Side-chain swaps in a nanobody against a RimJ/RimL family N-acetyltransferase

The target, a RimJ/RimL family protein N-acetyltransferase from the Terrabacteria group: MELTTERLLLRPWRESDAEALYQYAKDPAVGPIAGWKPHTSVENSREIIRYILSAEGTYAVCLKNDGKPIGCVGLSLGEASNLHLPDTEGEIGYWIGVPFWGQGLIPEAVREVMRHGFEDLKLDKIWCGYFDGNDKSRRVQEKCGFVYHHTNKDIHWKLMDDIRTEHVTCITRQEWERQK

The starting nanobody, numbered sequentially along its chain: QVQLQESGGGLVMTGGSLRLSCAVSGRTSQSYLLAWFRQAPGKEREFVSGMFLATKKIYSADSVKDRFTISRDKTKNTVYLQMNSLKPEDTAVYYCAALQFGAGTGDLDDEDSYYWGQGTQVTVSS

Computed backbone of the complex, before any changes:
Amino acid sequence: MELTTERLLLRPWRESDAEALYQYAKDPAVGPIAGWKPHTSVENSREIIRYILSAEGTYAVCLKNDGKPIGCVGLSLGEASNLHLPDTEGEIGYWIGVPFWGQGLIPEAVREVMRHGFEDLKLDKIWCGYFDGNDKSRRVQEKCGFVYHHTNKDIHWKLMDDIRTEHVTCITRQEWERQK
Amino acid sequence: QVQLQESGGGLVMTGGSLRLSCAVSGRTSQSYLLAWFRQAPGKEREFVSGMFLATKKIYSADSVKDRFTISRDKTKNTVYLQMNSLKPEDTAVYYCAALQFGAGTGDLDDEDSYYWGQGTQVTVSS
Repeated sequence: MELTTERLLLRPWRESDAEALYQYAKDPAVGPIAGWKPHTSVENSREIIRYILSAEGTYAVCLKNDGKPIGCVGLSLGEASNLHLPDTEGEIGYWIGVPFWGQGLIPEAVREVMRHGFEDLKLDKIWCGYFDGNDKSRRVQEKCGFVYHHTNKDIHWKLMDDIRTEHVTCITRQEWERQK
Repeated sequence: QVQLQESGGGLVMTGGSLRLSCAVSGRTSQSYLLAWFRQAPGKEREFVSGMFLATKKIYSADSVKDRFTISRDKTKNTVYLQMNSLKPEDTAVYYCAALQFGAGTGDLDDEDSYYWGQGTQVTVSS
């Protein structure tokens, strides 16, 4: 399944994307603030594509004129979500390479994934979250119409071996329909 | 938090079969790897078999890939390891483990990032 926006192609990840993935995902500015470790090699990135990113609903974010991935956006449905959602709800996650920050590309990608979720998949509600201090992600969610829901404090985040606070946001189908 | 409790270990004859179970408390998501490791006396813990929930893809150590099968019952939130054609060298404490990823991923070999069960002893006699 491919989705398109003004500037982007959102397509399934392919193992041939490993070099492009590594170039951005190796940067410690990208993963750790969102709770994951930097990639360590092209082969590490290829394995992650094979086992993780090739999942249904996970898209490589590509510029239309290049076709190479510069980031990731995904919609996880129901129990596939870290939030343990009912089957009629989904969770969006995303990241983008440092050179592409500040260009409105992630909000553009997220809005198309929201459209897909509400219109094609008939979801009742879409969720998102950001760790405390991740102001860029908070602003993305605000721009896309997500509304604050609650905060989870004192999370032992095992993967990074630290303590985090997560702010959870959501948007209902009714709220989304009022915006379009 | 994920909590893991293994069961099903015991004594079995060479060539026999055994099925280990791992009860997973807390819900898992597509961002998890569920895996089995083992540790024989005097040896380092080693990976046995794992299932990535996002893709449902499985990988297993070469020494067991034709004999051991990992599976999952989603409704019971339970992971199994079916062990066939057991050999004395399979004698070990078997651990269930879980690794949660973020939107990307990290190093799969970093054991400190896993949640661990208490372990269940498997002894294969000749």

All structures here are computer models, and all binding effects are predicted from them rather than measured.

1. Relative to the starting design, which is the current lead, swapping glutamine 30 to asparagine and tyrosine 114 to phenylalanine gives an equivalent predicted binder. In CDR1, Asn30 keeps the hydrogen bond to target Ala80, which joins backbones and so needs no particular side chain. In CDR3, either ring only grazes target Lys158. Neither swap is kept.

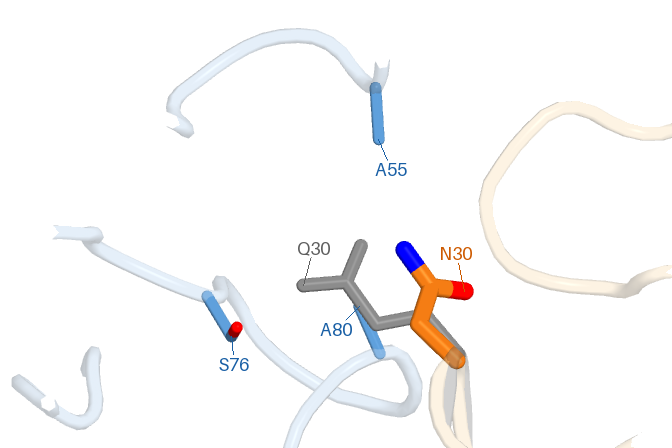
Glutamine 30 (gray) to asparagine (orange), with target Ala55, Ser76 and Ala80 (blue). Dashes in these pictures mark polar contacts in a single prediction; a bond that most other predictions lack is treated as absent in the text.

2. The design with glycine 106 to alanine, tyrosine 114 to leucine and tyrosine 115 to phenylalanine is predicted to perform worse than the current lead. Position 106 exchanges faint contact with target Asn44 and Ile48 for faint contact with Leu159. Leu114 gains a backbone hydrogen bond to target Lys158, and Phe115 still rests against that lysine. These contacts do not explain the decline, and the swaps are dropped.

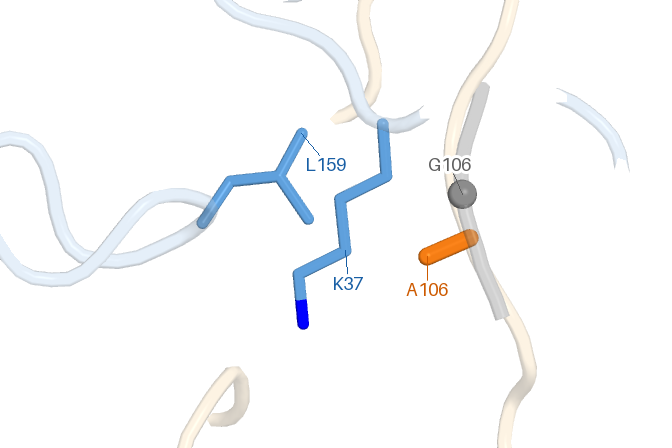
Glycine 106 to alanine, with target Lys37 and Leu159.

3. With phenylalanine 52 to proline and alanine 54 to lysine in CDR2, predicted affinity falls. Both positions lose contact with target Ile52, although Lys54 reaches target Ala55, Ala80 and Ser76. Hydrogen bonds from binder Ser29 to target Asn82 and binder Thr55 to target Tyr51 also disappear. Uncovering a hydrophobic helix surface may outweigh the new contacts. The current lead stands.

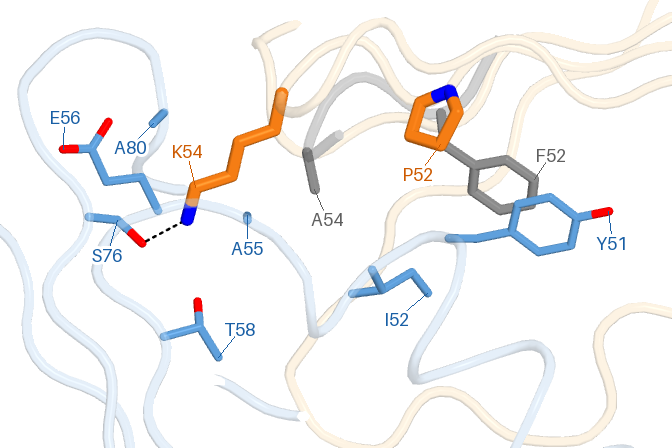
Phenylalanine 52 to proline and alanine 54 to lysine, with target Tyr51, Ile52, Ala55, Ser76 and Ala80.

4. Swapping alanine 103 to leucine and threonine 105 to proline makes a better predicted binder than the current lead. Both original CDR3 residues hardly reach the target. Now Leu103 packs against target Trp36, and Pro105 fits along target Lys37, Pro38, His39 and Asn44. Closer packing, perhaps with a stiffer loop, seems to outweigh the lost salt bridge between binder Asp110 and target Lys37. This design becomes the current lead.

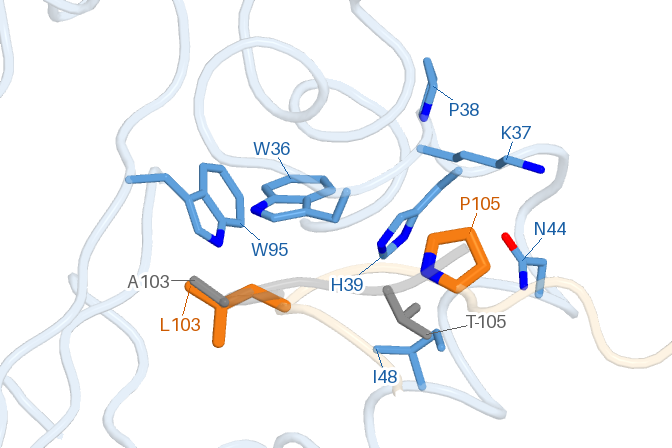
Alanine 103 to leucine and threonine 105 to proline, with target Trp36, Lys37, Pro38, His39 and Asn44.

5. The design with serine 31 to histidine and tyrosine 115 to leucine performs on par with the current lead in the prediction. His31 gives up serine's hydrogen bond to target Asn82, and Leu115 only brushes target Lys158, where tyrosine packed. New contact between binder Gln100 and target Leu159 may compensate. Neither swap is retained.

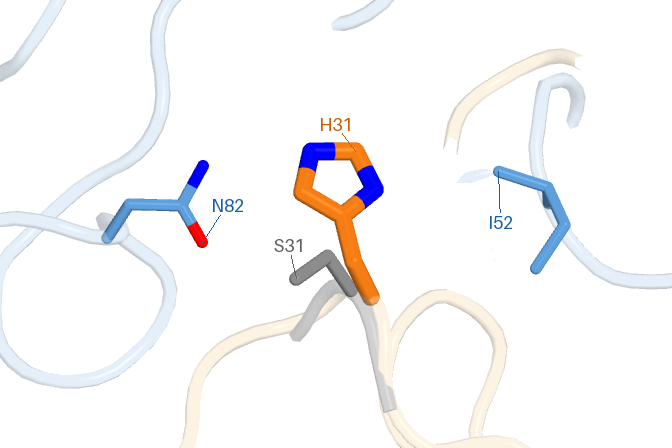
Serine 31 to histidine, with target Ile52 and Asn82.

6. With glutamine 30 to serine and lysine 57 to arginine, predicted affinity rises. Ser30 loses a hydrogen bond to target Ser76 but adds one to the backbone of target Ala80, which a short hydroxyl side chain may suit. Arg57, like lysine, bonds to the backbone of target Arg50 and lies against Arg50 and Tyr51. Binder Gln100 also gains a hydrogen bond to target Asn82. The swaps share the credit, and both enter the current lead.

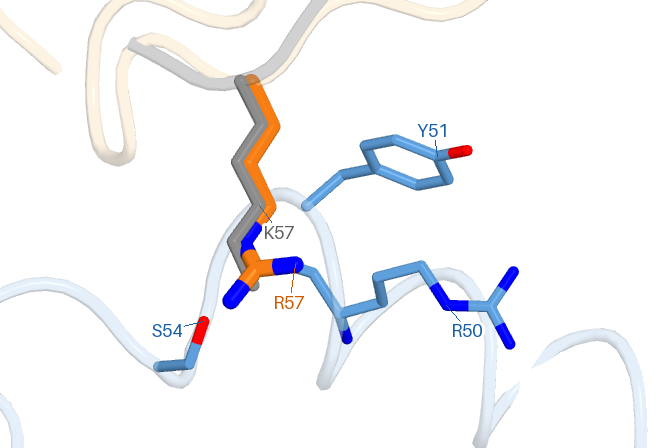
Lysine 57 to arginine, with target Arg50, Tyr51 and Ser54.

7. Relative to the current lead, tyrosine 32 to lysine with glycine 104 to phenylalanine gives a much poorer predicted binder. Lys32, replacing a nearly idle ring, bonds to the backbone of target Ala80. Phe104 pushes in among target Trp36, Leu53, Tyr94 and Trp95, where glycine made a backbone hydrogen bond to His39. The binder shifts, its Arg27 and Ser29 lose target His84 and Asn82, and its Asp109 approaches the like-charged target Glu47. The new ring may fit only by displacing the binder. Both swaps are discarded.

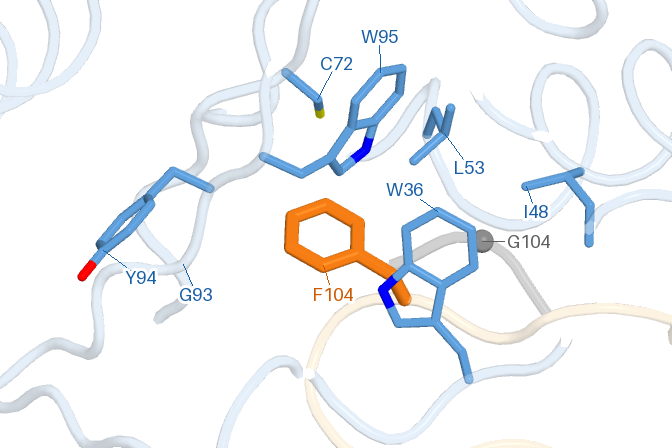
Glycine 104 to phenylalanine, with target Trp36, Leu53, Tyr94 and Trp95.

8. The design with threonine 55 to glutamine and glutamine 100 to tryptophan is predicted to perform far worse than the current lead. Gln55 keeps the bond to the backbone of target Tyr51 but leaves Ile52, and nearby binder Arg57 stops packing against target Arg50 and Tyr51. Trp100 trades the hydrogen bond to target Asn82 for contact with Trp157. A looser grip on the helix is a plausible cause, but either swap could be responsible, and neither is kept.

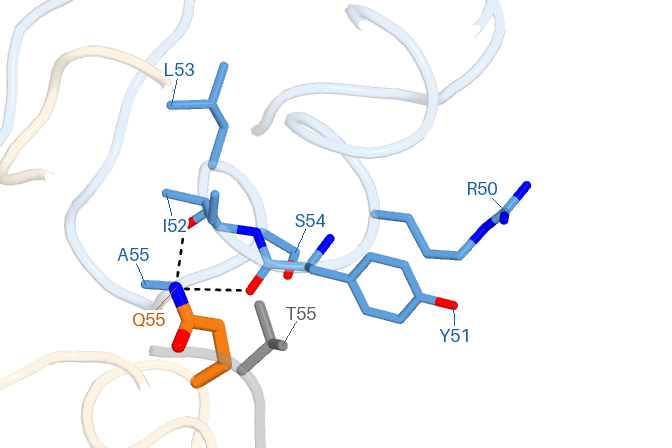
Threonine 55 to glutamine, with target Arg50, Tyr51, Ile52 and Ala55.

9. With glycine 106 to leucine, glutamate 111 to serine and tyrosine 114 to aspartate, predicted affinity rises. Leu106 replaces glycine's backbone bonds to target Lys37 and Asn44 with hydrophobic packing on Ile48. Ser111 settles against target Lys158, where glutamate had no stable contact, and Asp114 forms a salt bridge with the lysine that tyrosine only skimmed. Both hydrophobic fit and charge pairing may contribute. All three swaps join the current lead.

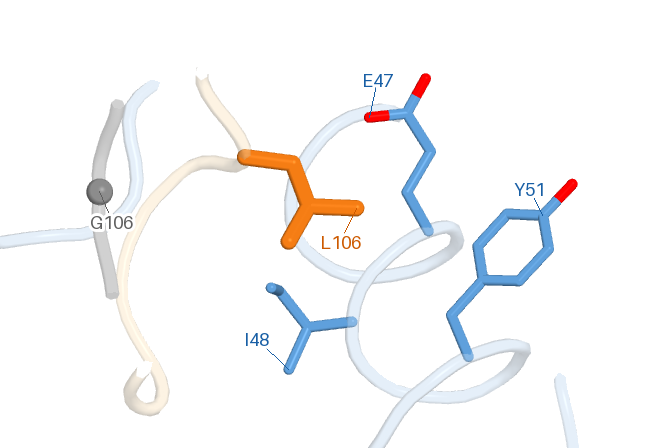
Glycine 106 to leucine, with the old binder laid onto the new pose beside target Glu47, Ile48 and Tyr51.

10. Swapping glutamine 100 to arginine and serine 113 to phenylalanine makes a predicted binder equivalent to the current lead. Arg100 lies against target Asn82 and Trp157 instead of hydrogen bonding to Asn82. Phe113 loses serine's contact with target Lys158, while binder Phe101 regains target Ile52. These changes appear to balance, and the current lead stays.

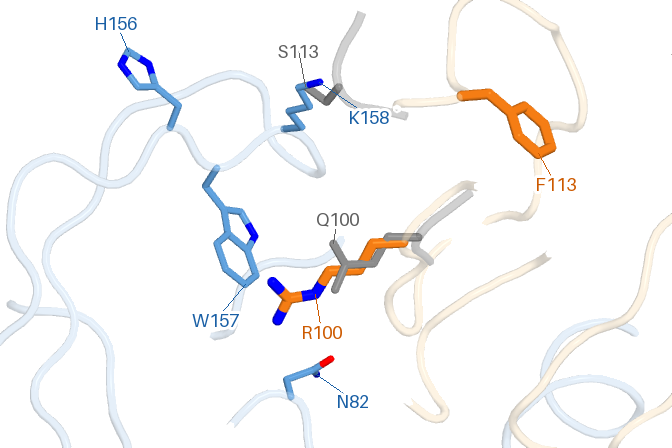
Glutamine 100 to arginine and serine 113 to phenylalanine, with target Asn82, Trp157 and Lys158.

11. The design with arginine 57 to tryptophan and leucine 103 to tyrosine is predicted to perform far worse than the current lead. Trp57 still covers target Arg50 and Tyr51 but loses the backbone bond to Arg50, and binder Tyr59 leaves Tyr51. Tyr103 extends beyond target Trp36 to Ile52, Leu53 and Trp95. The lost bond or the burial of a polar hydroxyl may cost more than the added packing returns. Both swaps are dropped.

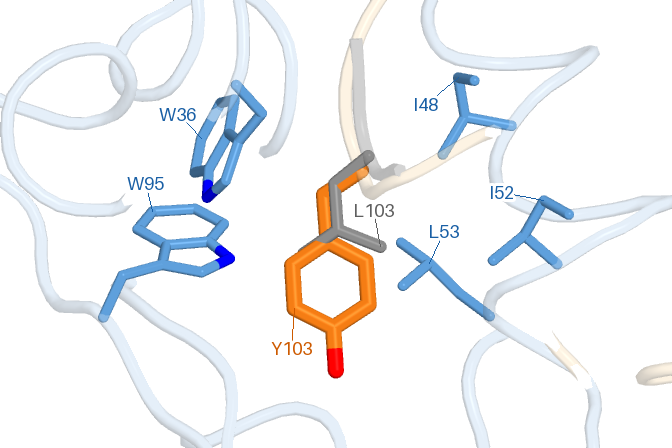
Leucine 103 to tyrosine, with target Trp36, Ile52, Leu53 and Trp95.

12. With threonine 28 to leucine and glutamine 100 to arginine, predicted affinity holds steady. Position 28 only skims target Glu79 and His84 either way. Arg100 keeps the hydrogen bond to target Asn82 and adds contact with Trp157, perhaps offsetting the lost bond from binder Ser30 to the backbone of target Ala80. The current lead is unchanged.

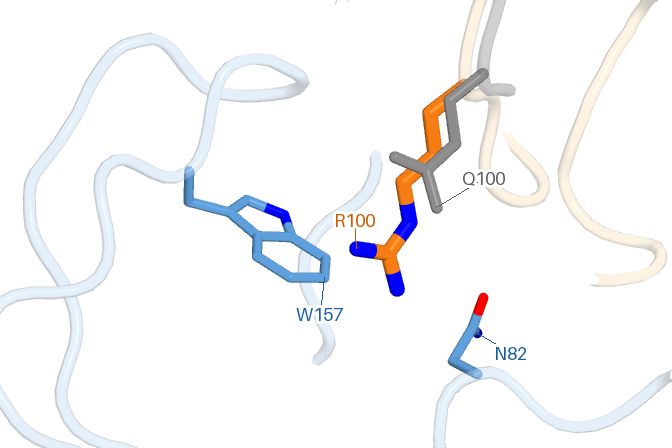
Glutamine 100 to arginine, with target Asn82 and Trp157.

13. Relative to the current lead, phenylalanine 52 to tyrosine with glutamine 100 to arginine gives an equivalent predicted binder. Tyr52 covers target Tyr51 and Ile52 as phenylalanine does, suggesting that the ring matters more than the hydroxyl. Arg100 again engages target Asn82 and Trp157, while binder Leu106 slips off target Ile48. Neither swap is adopted.

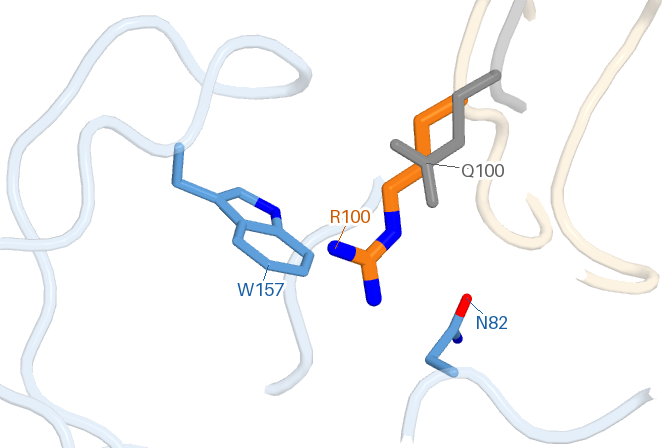
Glutamine 100 to arginine, with target Asn82 and Trp157.

14. The design with threonine 28 to isoleucine and glycine 104 to leucine is predicted to perform far worse than the current lead. Ile28 remains peripheral. Leu104 presses on target Glu47 and Tyr51, where glycine made only light contact. Binder Leu103 loses target Trp36, and binder Ser31 and Gln100 lose their bonds to target Asn82. As in design 7, bulk at 104 seems to disturb contacts well beyond itself. Both swaps are discarded.

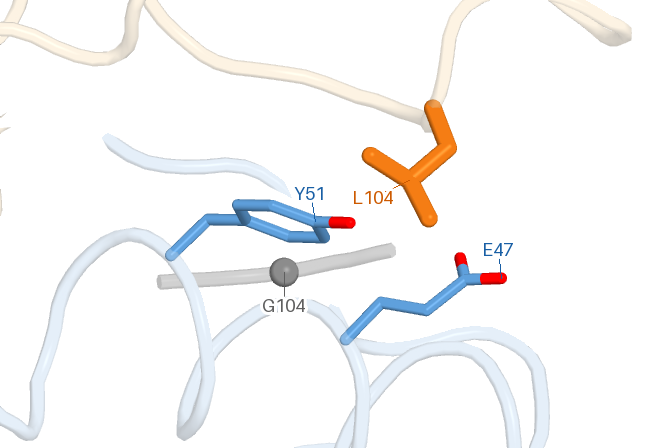
Glycine 104 to leucine, with the old binder laid onto the new pose beside target Glu47 and Tyr51.

15. With isoleucine 58 to threonine, glutamine 100 to arginine and aspartate 112 to glutamate, predicted affinity stays level. Position 58 hardly touches target Tyr51 before or after, and the longer Glu112 just reaches target Lys158 without forming a salt bridge. Arg100 rests on target Asn82 in place of a hydrogen bond. The current lead remains.

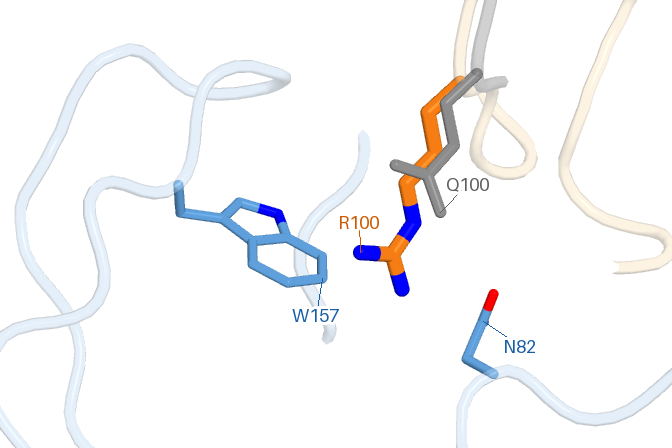
Glutamine 100 to arginine, with target Asn82 and Trp157.

16. Swapping threonine 28 to isoleucine and serine 113 to phenylalanine makes a predicted binder equivalent to the current lead. Like threonine, Ile28 grazes target Glu79 and His84, and Phe113 again gives up target Lys158. Tolerance of Ile28 here points to Leu104 as the likely cause of the decline in design 14. Neither swap is kept.

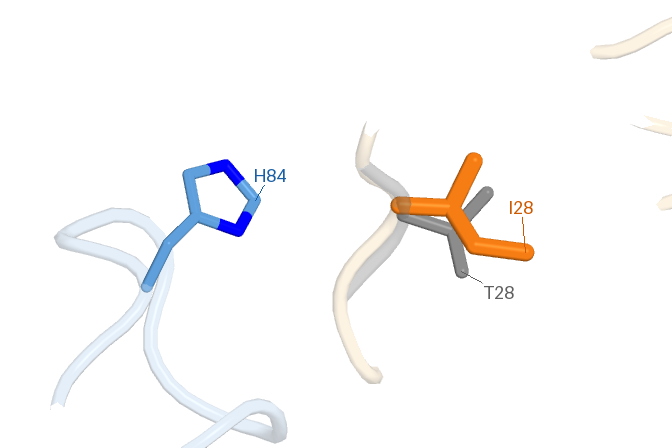
Threonine 28 to isoleucine, with target His84.

The best overall is design 9, which has a confidently modelled interface and is predicted to bind far better than the start. It carries the new residues Ser30, Arg57, Leu103, Pro105, Leu106, Ser111 and Asp114.

Its sequence: QVQLQESGGGLVMTGGSLRLSCAVSGRTSSSYLLAWFRQAPGKEREFVSGMFLATKRIYSADSVKDRFTISRDKTKNTVYLQMNSLKPEDTAVYYCAALQFGLGPLDLDDSDSDYWGQGTQVTVSS

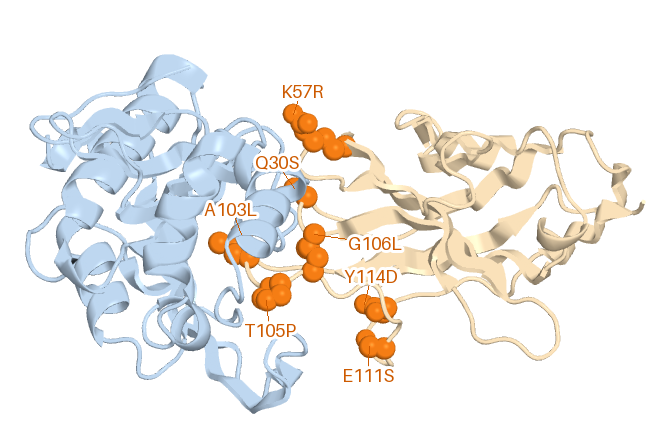
The final complex, with the target pale blue, the binder pale orange and side chains that differ from the start as orange spheres.

Along the target helix bearing Ile48, Arg50, Tyr51 and Ile52, the predictions favor a binder with an aromatic ring at 52, a compact threonine at 55, a long hydrogen-bond donor such as arginine at 57, and leucine at 106. Against the target loop from Trp36 to His39, they favor leucine at 103 and proline at 105, with glycine between them. Small polar residues in CDR1 suit target Ala80 and Asn82, with glutamine or arginine at binder position 100 alongside. Target Lys158 is well served by serine at 111 and aspartate at 114. These gains arrive in groups, so their individual shares are uncertain.

The predictions most clearly disfavor bulk at binder position 104. They also caution against combinations that put proline at 52, glutamine at 55, tryptophan at 57 or 100, or tyrosine at 103, while the swaps tried at 28, 58, 112 and 113 matter little. Added contacts appear to help most when the existing hold on the target's helix and loops survives.